How does an antibody grip a surface where oily side chains lie among positive charges? This site on the Toprim domain of recombination protein RecR, from Acidothermus cellulolyticus, mixes leucines and a proline with lysines and arginines. Covering the nonpolar groups sheds water favorably, but burying a charge without a partner is costly.

Target: TVLCVVEEPKDVVAIEKTREFHGRYHVLGGAISPIDGIGPDDLRIRELLQRLADGTVKELILATDPNLEGEATATYLARLVKPLGVRVTRLASGLP

Starting antibody Fv: VH: QVQLVQSGAEVKKPGASVKVSCKAFGYTFTDQVMHWVRQAPGQGLEWVGWIDAENGETNYAQKFQGRVTMTRDTSISTAYMELSRLRSDDTAVYYCARLVIGSGGFDIWGQGTMVTVSS VL: DIQMTQSPSSVSASVGDRVTIACRASESVYSVLNWYQQRPGKAPQLLIYADTLRASGVPSRFSGSGSGTDFTLTINSLQPEDFATYYCQQLVRPPFTFGGGTKLEIK

This is the structural model for those sequences.
């Protein structure tokens, strides 16, 4: 299945309105922000890894915001999950 | 059956380079990343890095940054690890290993390639 | 880097014994802790992944437990083929570090 990773619940609504995505969502609860003191441990990344552990997710779409924090978060997540054999796609290059 | 087959043992002098190959069988090579792990004689396992077989993206342990280069040739389903400026403490068995979606870990390992660095 | 500390470094036990091997991480590794078995002269083989899940073909006498920073591999009825070295590994983030290993010798 395909899992789309977003920063906040409102992002789910925005993507659903495109009517082009039919998978499930994972809400991180924010983005990595050195200025705000938000690191990876402050986000629902543990829960994401737990969801990936059963192997049902074949593709992860990183749909964090197209800004400094969102790109940093996407980069961190890609480096975290690619080694686990999950295909990773960044939404900022276009909605699939 | 899924299998990783590595190149044969190498003997090198300090300062030289070595390039180990790892050929994949039984799965679509470009669907997975390839990891490299080494083990010095009588010692534990040490992660070296990974390469994305599809696009060539790499990630190396800091200890090896600047000395290791991982490449692949998708036409023959083969990954390579090159280690330069060899020292005697690089003497080890070098393994390639793959993750399988659903297993969560390294479930398929190559047979290992012994690299001996001696003066 | 996340450091993985195993104990004991070696253990000697008899067939039928229950053996436990500990692994401690220097920071939380959540639910991505693996265990491997390596027989002499062979490549490692995956035993346990995601802290507690047995890999395909692994006998039920092997079990993983723990969470956070403290993890245990248990062999409930030691068999002669279990002579090997066991390694834990975290897959939280690179470098994907291994514990130092625990060598299990059968008396």
């Amino acid at each position: 299945t395909v899992l789309c990773v977003v920063e906040e619940p409102k992002d789910v609504v925005a993507i659903e309105k495109t009517r082009e995505f039919h998978g499930r969502y994972h809400v991180l609860g924010g983005a990595i922000s050195p200025i705000d003191g938000i690191g990876p441990d402050d986000l629902r990344i543990r829960e994401l890894l737990q969801r990936l552990a059963d192997g049902t997710v074949k593709e992860l779409i990183l749909a964090t915001d197209p800004n400094l924090e969102g790109e940093a978060t996407a980069t961190y997540l890609a480096r975290l999950v690619k080694p686990l054999g999950v295909r990773v796609t960044r939404l900022a290059s276009g909605l699939p | 059956q899924v299998q990783l087959v590595q190149s044969g043992a190498e003997v090198k002098k300090p300062g030289a380079s070595v390039k180990v190959s790892c050929k994949a069988f039984g799965y679509t090579f470009t669907d997975q990343v390839m990891h490299w792990v080494r083990q010095a004689p009588g010692q534990g396992l040490e992660w070296v890095g990974w390469i994305d077989a599809e696009n060539g993206e790499t990630n190396y342990a800091q200890k090896f940054q600047g000395r290791v280069t991982m490449t692949r040739d998708t036409s023959i389903s083969t990954a390579y690890m090159e280690l330069s400026r060899l020292r005697s403490d690089d003497t080890a068995v070098y393994y390639c290993a793959r993750l399988v979606i659903g297993s969560g870990g390294f479930d398929i390992w190559g047979q290992g390639t012994m690299v001996t660095v001696s003066s | 880097d996340i450091q993985m500390t195993q104990s004991p470094s070696s253990v000697s036990a008899s067939v039928g014994d229950r053996v436990t091997i500990a692994c401690r991480a220097s920071e939380s590794v959540y639910s991505v802790l693996n265990w491997y078995q390596q027989r002499p002269g062979k490549a490692p083989q995956l035993l346990i992944y995601a802290d507690t899940l047995r890999a395909s073909g692994v006998p039920s006498r092997f079990s993983g437990s723990g969470s956070g920073t403290d993890f245990t591999l248990t062999i409930n009825s030691l068999q002669p083929e279990d002579f090997a070295t066991y390694y834990c590994q975290q897959l939280v983030r690179p470098p994907f570090t291994f514990g130092g290993g625990t060598k299990l010798e059968i008396k």

All structures and binding outcomes here are computed, not measured. Residues are numbered sequentially along each chain, and each mutant is compared with the best so far, the working design.

Is the heavy E57R mutant worse at binding than the starting design?

Prediction: Yes, far worse. Heavy Glu57, in CDR-H2, forms a salt bridge with target Lys82. Arginine leaves no reliable binding pose, plausibly because attraction becomes repulsion.

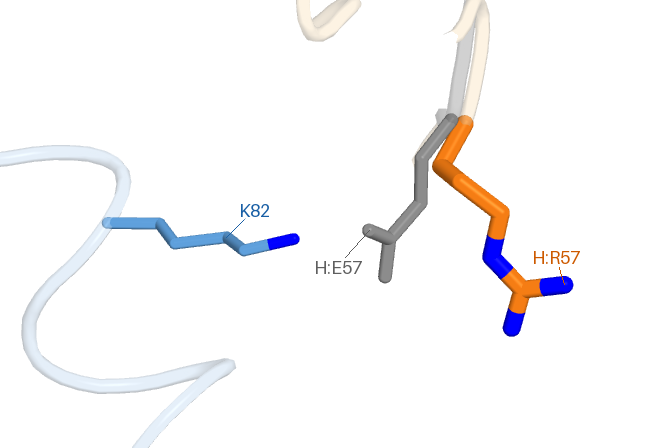
Heavy E57R is overlaid on the earlier pose near target Lys82, with the old side chain gray, the new orange and target residues blue. In every panel, a dashed line is a polar contact in that particular model; some don't hold up in repeat predictions, and the text doesn't count them.

With heavy I101Y, is binding tightened or loosened?

Prediction: Loosened, by the look of it. Heavy Ile101, in CDR-H3, grazes target Gly55, Val57 and Gly85. With tyrosine the docking is uncertain, perhaps because the ring is too bulky here.

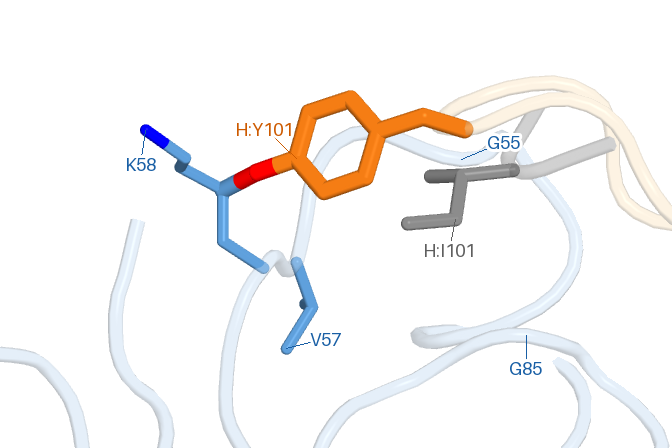
Heavy I101Y is shown with target Gly55, Val57, Lys58 and Gly85.

Does the light Y30L mutant bind more tightly than the working design?

Prediction: Yes, more tightly. In CDR-L1, light Tyr30 hydrogen-bonds to target Asp41 and rests against Arg46; leucine instead meets target Leu49, a nonpolar match. The pose also shifts. Heavy Asp52 moves its salt bridge from target Lys82 to Arg87, which gains a hydrogen bond from the heavy Thr30 backbone. Heavy Val33 and His35 lose their packing against target Pro83, and Val33 settles against target Gly85. The gain may owe something to this rearrangement. The swap is kept.

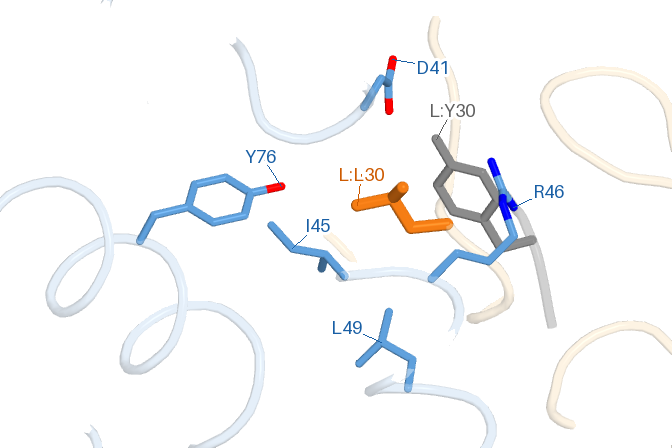
Light Y30L is shown with target Asp41, Ile45, Arg46, Leu49 and Tyr76.

What's heavy G102T likely to do to binding?

Prediction: Likely diminish it greatly. Heavy Gly102, in CDR-H3, shares a backbone-to-backbone hydrogen bond with target Leu84. Threonine yields no dependable pose, suggesting that this close approach leaves little room for a side chain.

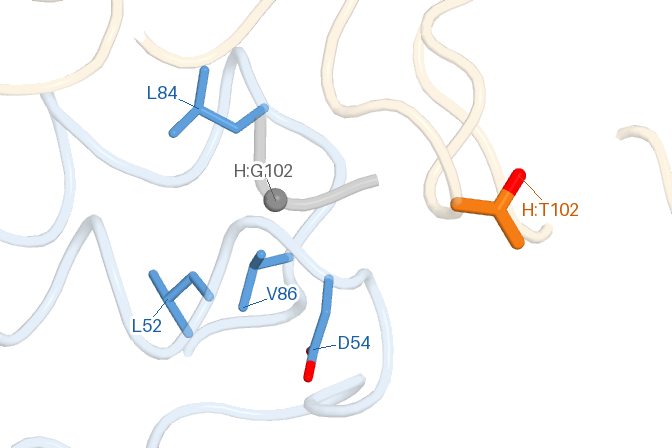
Heavy G102T is overlaid on the earlier pose near target Leu52, Asp54, Leu84 and Val86.

True or false: the heavy G102V mutant binds less tightly than the working design.

Prediction: True, far less tightly. Valine resembles threonine without the hydroxyl, and again the complex is uncertain. Bulk or lost flexibility beside target Leu84 therefore seems a likelier cause than polarity.

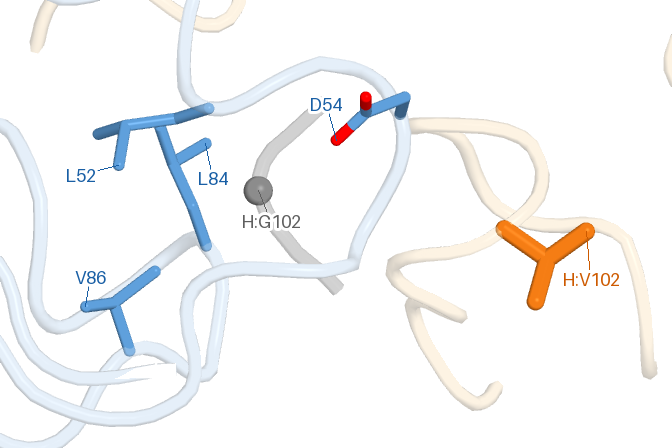
Heavy G102V is overlaid on the earlier pose near target Leu52, Asp54, Leu84 and Val86.

Is the mutant with heavy D52Q and E57R worse at binding than the working design?

Prediction: Yes, far worse. These CDR-H2 acids pair with target Arg87 and Lys82, respectively. Neutralizing one and reversing the other leaves no credible pose, probably through charge mismatch, though the share due to D52Q is unknown.

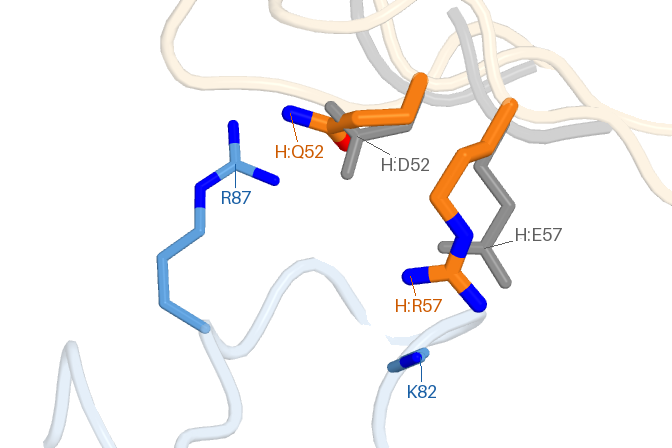
Heavy D52Q and E57R are overlaid on the earlier pose near target Lys82 and Arg87.

With heavy S103Y, is binding tightened or loosened?

Prediction: Loosened sharply, it appears. Heavy Ser103, in CDR-H3, sits against target Ala53. The mutant cannot be placed reliably; tyrosine may crowd the helix that serine fits beside.

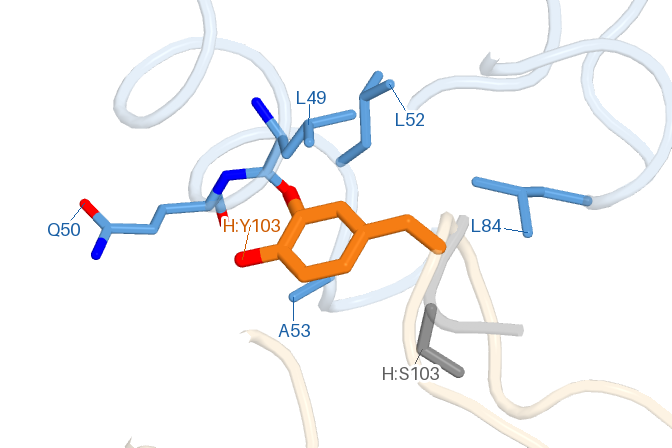
Heavy S103Y is shown with target Leu49, Gln50, Leu52, Ala53 and Leu84.

Does the mutant with heavy E54V and light Y49F bind more tightly than the working design?

Prediction: No, about as tightly. Heavy Glu54, in CDR-H2, packs and forms a salt bridge with target Arg87, which valine only brushes. Light framework position 49 grazes target Ala53 with either ring. Hydrogen bonds from heavy Thr30 to target Arg87 and light Ser31 to target Arg46 also go. The Glu54 bridge may be dispensable because heavy Asp52 still pairs with that arginine. Neither swap is kept.

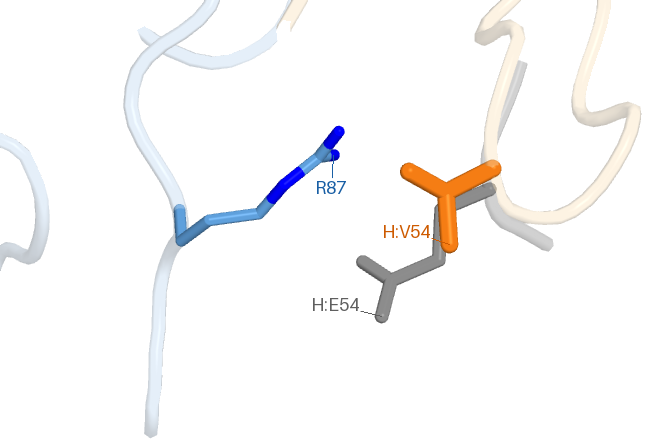
Heavy E54V is shown with target Arg87.

What's heavy H35V likely to do to binding?

Prediction: Likely diminish it greatly. Heavy His35, in CDR-H1, hydrogen-bonds to the backbone of target Pro83. Valine's side chain cannot do that, which may explain why no convincing pose emerges.

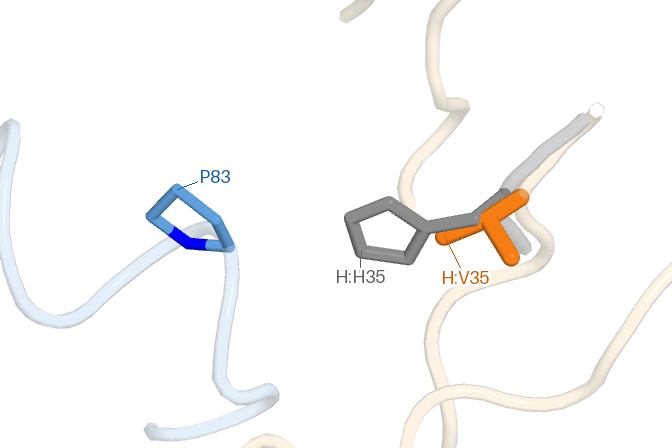
Heavy H35V is overlaid on the earlier pose near target Pro83.

True or false: the mutant with light S28G and A50G binds less tightly than the working design.

Prediction: True, far less tightly. Light Ser28 (CDR-L1) and Ala50 (CDR-L2) only skim target Asp41 and Ala53, respectively, yet the docking becomes uncertain. Such faint contacts do not explain the loss, and neither swap can be singled out.

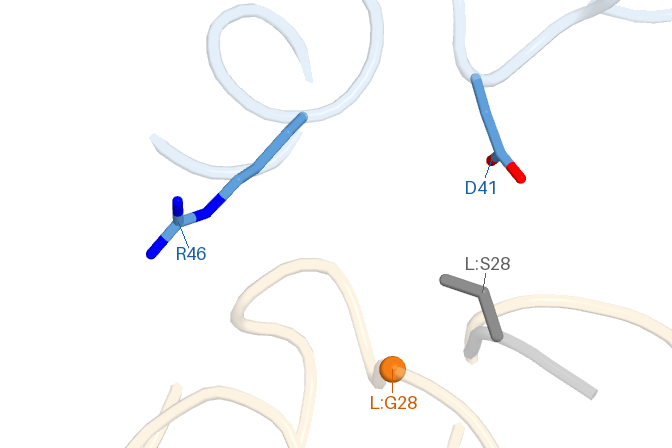
Light S28G is shown with target Asp41 and Arg46.

Is the heavy I101L mutant worse at binding than the working design?

Prediction: Yes, far worse. Heavy Ile101 now lightly touches a patch including target Leu52, Lys58, Leu84 and Val86. Leucine is the same size but, like tyrosine earlier, gives no trustworthy pose, suggesting that isoleucine's shape matters.

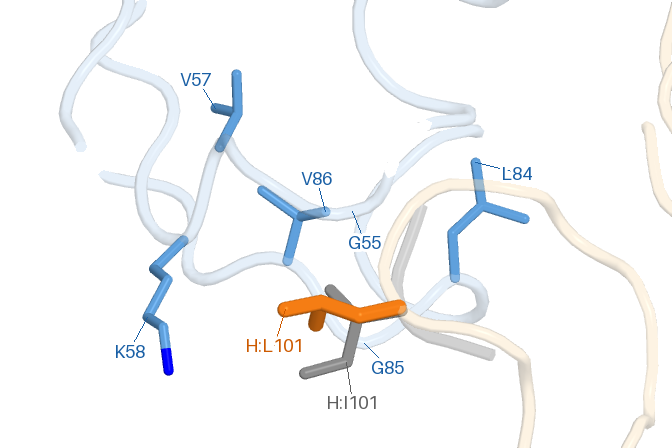
Heavy I101L is shown with target Gly55, Val57, Lys58, Leu84, Gly85 and Val86.

With heavy G102V and light L30Y, is binding tightened or loosened?

Prediction: Much loosened, by the look of it. The swaps remove the glycine bonded to target Leu84 and the leucine against target Leu49, leaving the pose in doubt. Both incoming residues fare worse in the earlier single comparisons, so both may contribute.

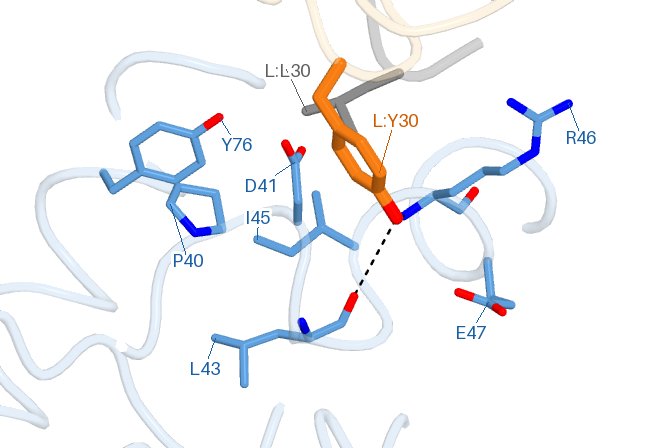
Light L30Y is shown with target residues including Asp41, Ile45, Arg46 and Tyr76.

Does the mutant with heavy L99I and light L91V bind more tightly than the working design?

Prediction: Yes, more tightly. Both positions, in CDR-H3 and CDR-L3, stay against target Leu84, though the shorter light Val91 gives up target Pro83. Heavy His35 gains packing against that proline, and heavy Glu57 against target Lys82. Light Ser31 moves its hydrogen bond from target Arg46 to Gln50. Branching nearer the backbone may fit better around Leu84, but neither swap is tested alone. Both are kept.

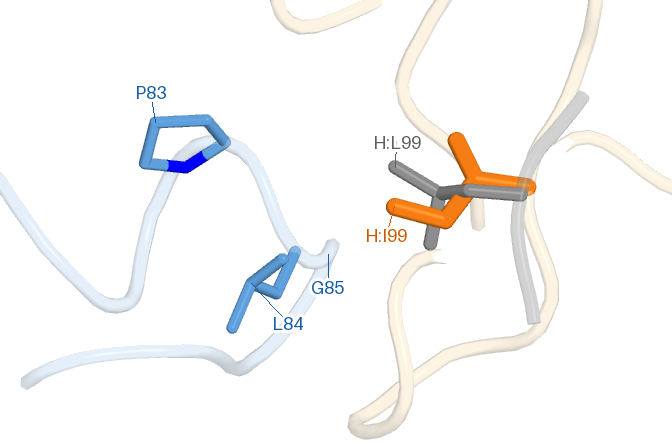
Heavy L99I is shown with target Pro83, Leu84 and Gly85.

What's heavy Q32E likely to do to binding?

Prediction: Likely diminish it. Heavy Gln32, in CDR-H1, grazes target Arg87, but glutamate makes no lasting contact despite its complementary charge. Light Ser31 also loses target Gln50, and light Phe96 loses target Leu84. Merely being near an arginine seems insufficient for a salt bridge.

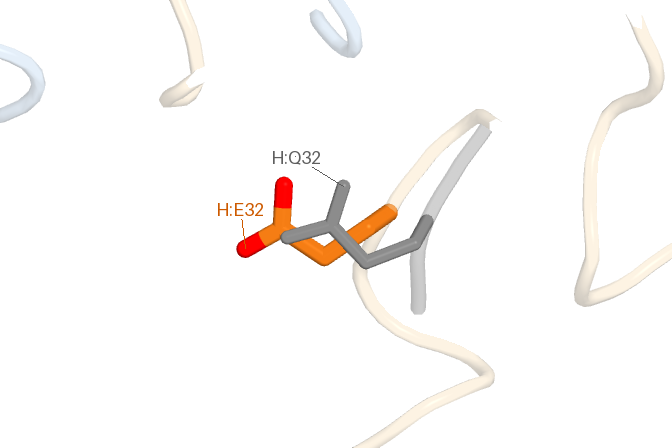
Heavy Q32E is shown with no target residue close enough to draw.

True or false: the heavy G104L mutant binds less tightly than the working design.

Prediction: True, it binds less tightly. Heavy Gly104, in CDR-H3, just reaches target Leu84, while leucine presses against both Pro83 and Leu84. However, heavy Glu57 loses its packing with target Lys82, and light Ser31 trades its hydrogen bond and packing with target Gln50 for contact with Arg46. The added bulk may disturb more than it supplies.

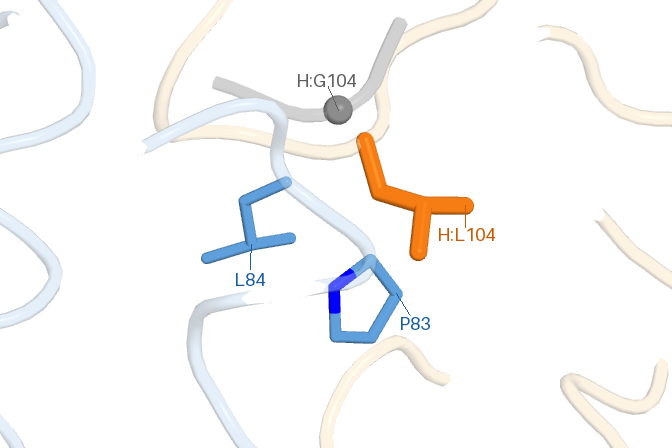
Heavy G104L is shown with target Pro83 and Leu84.

Is the light V92N mutant worse at binding than the working design?

Prediction: No, they're comparable. Valine and asparagine at this CDR-L3 position both only brush target Leu49 and Leu80, so polarity probably matters little. Valine stays.

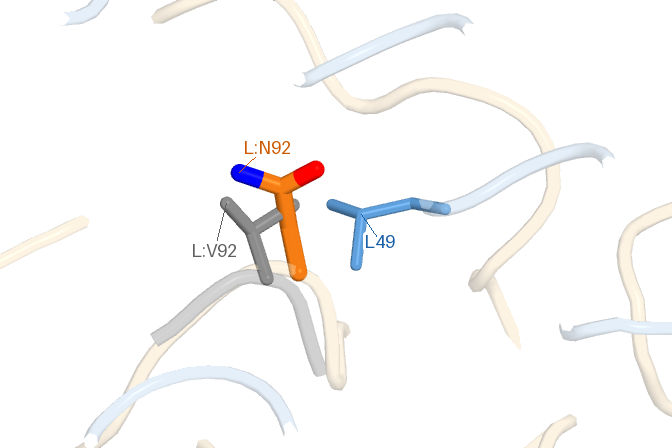
Light V92N is shown with target Leu49.

With light V32L, is binding tightened or loosened?

Prediction: Tightened, by the look of it. Light Val32, in CDR-L1, lies against target Leu49; the longer leucine also reaches Leu84, and light Leu30 gains target Leu80. This broader nonpolar cluster apparently outweighs losing the packing of heavy His35 against target Pro83 and the contacts of light Ser31 with target Gln50. The swap is kept.

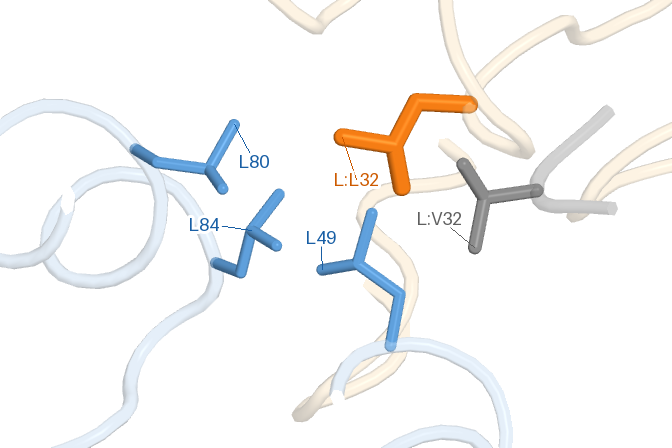
Light V32L is shown with target Leu49, Leu80 and Leu84.

The best design overall carries heavy L99I with light Y30L, V32L and L91V. It is predicted to bind far better than the start, through a confidently modelled interface.

Final design: VH: QVQLVQSGAEVKKPGASVKVSCKAFGYTFTDQVMHWVRQAPGQGLEWVGWIDAENGETNYAQKFQGRVTMTRDTSISTAYMELSRLRSDDTAVYYCARIVIGSGGFDIWGQGTMVTVSS VL: DIQMTQSPSSVSASVGDRVTIACRASESVLSLLNWYQQRPGKAPQLLIYADTLRASGVPSRFSGSGSGTDFTLTINSLQPEDFATYYCQQVVRPPFTFGGGTKLEIK

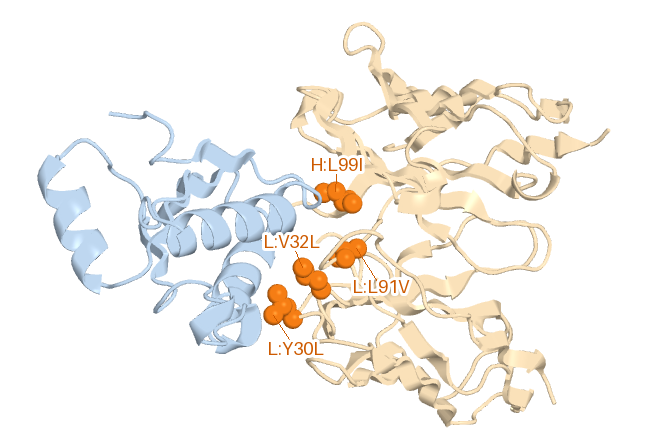
The final complex shows the target in pale blue and the binder in pale orange, with side chains that differ from the start as orange spheres.

The predictions favor aliphatic side chains over the target's leucine patch: light Leu30 against Leu49 and Leu80, light Leu32 spanning Leu49 and Leu84, and heavy Ile99 with light Val91 around Leu84. Heavy Trp50 and light Phe96 flank target Pro83, though neither is varied. For the backbone of that target loop, the models favor hydrogen bonds from heavy His35 and Gly102. For its neighboring charges, they favor acids, with heavy Glu57 facing target Lys82 and, less certainly, heavy Asp52 facing target Arg87.

Heavy position 54 and light positions 49 and 92 appear more tolerant. The predictions argue against a positive charge opposite target Lys82, an acid at heavy 32, valine at heavy 35, leucine or tyrosine in place of heavy Ile101, added bulk at heavy 102 to 104, and paired glycines at light 28 and 50.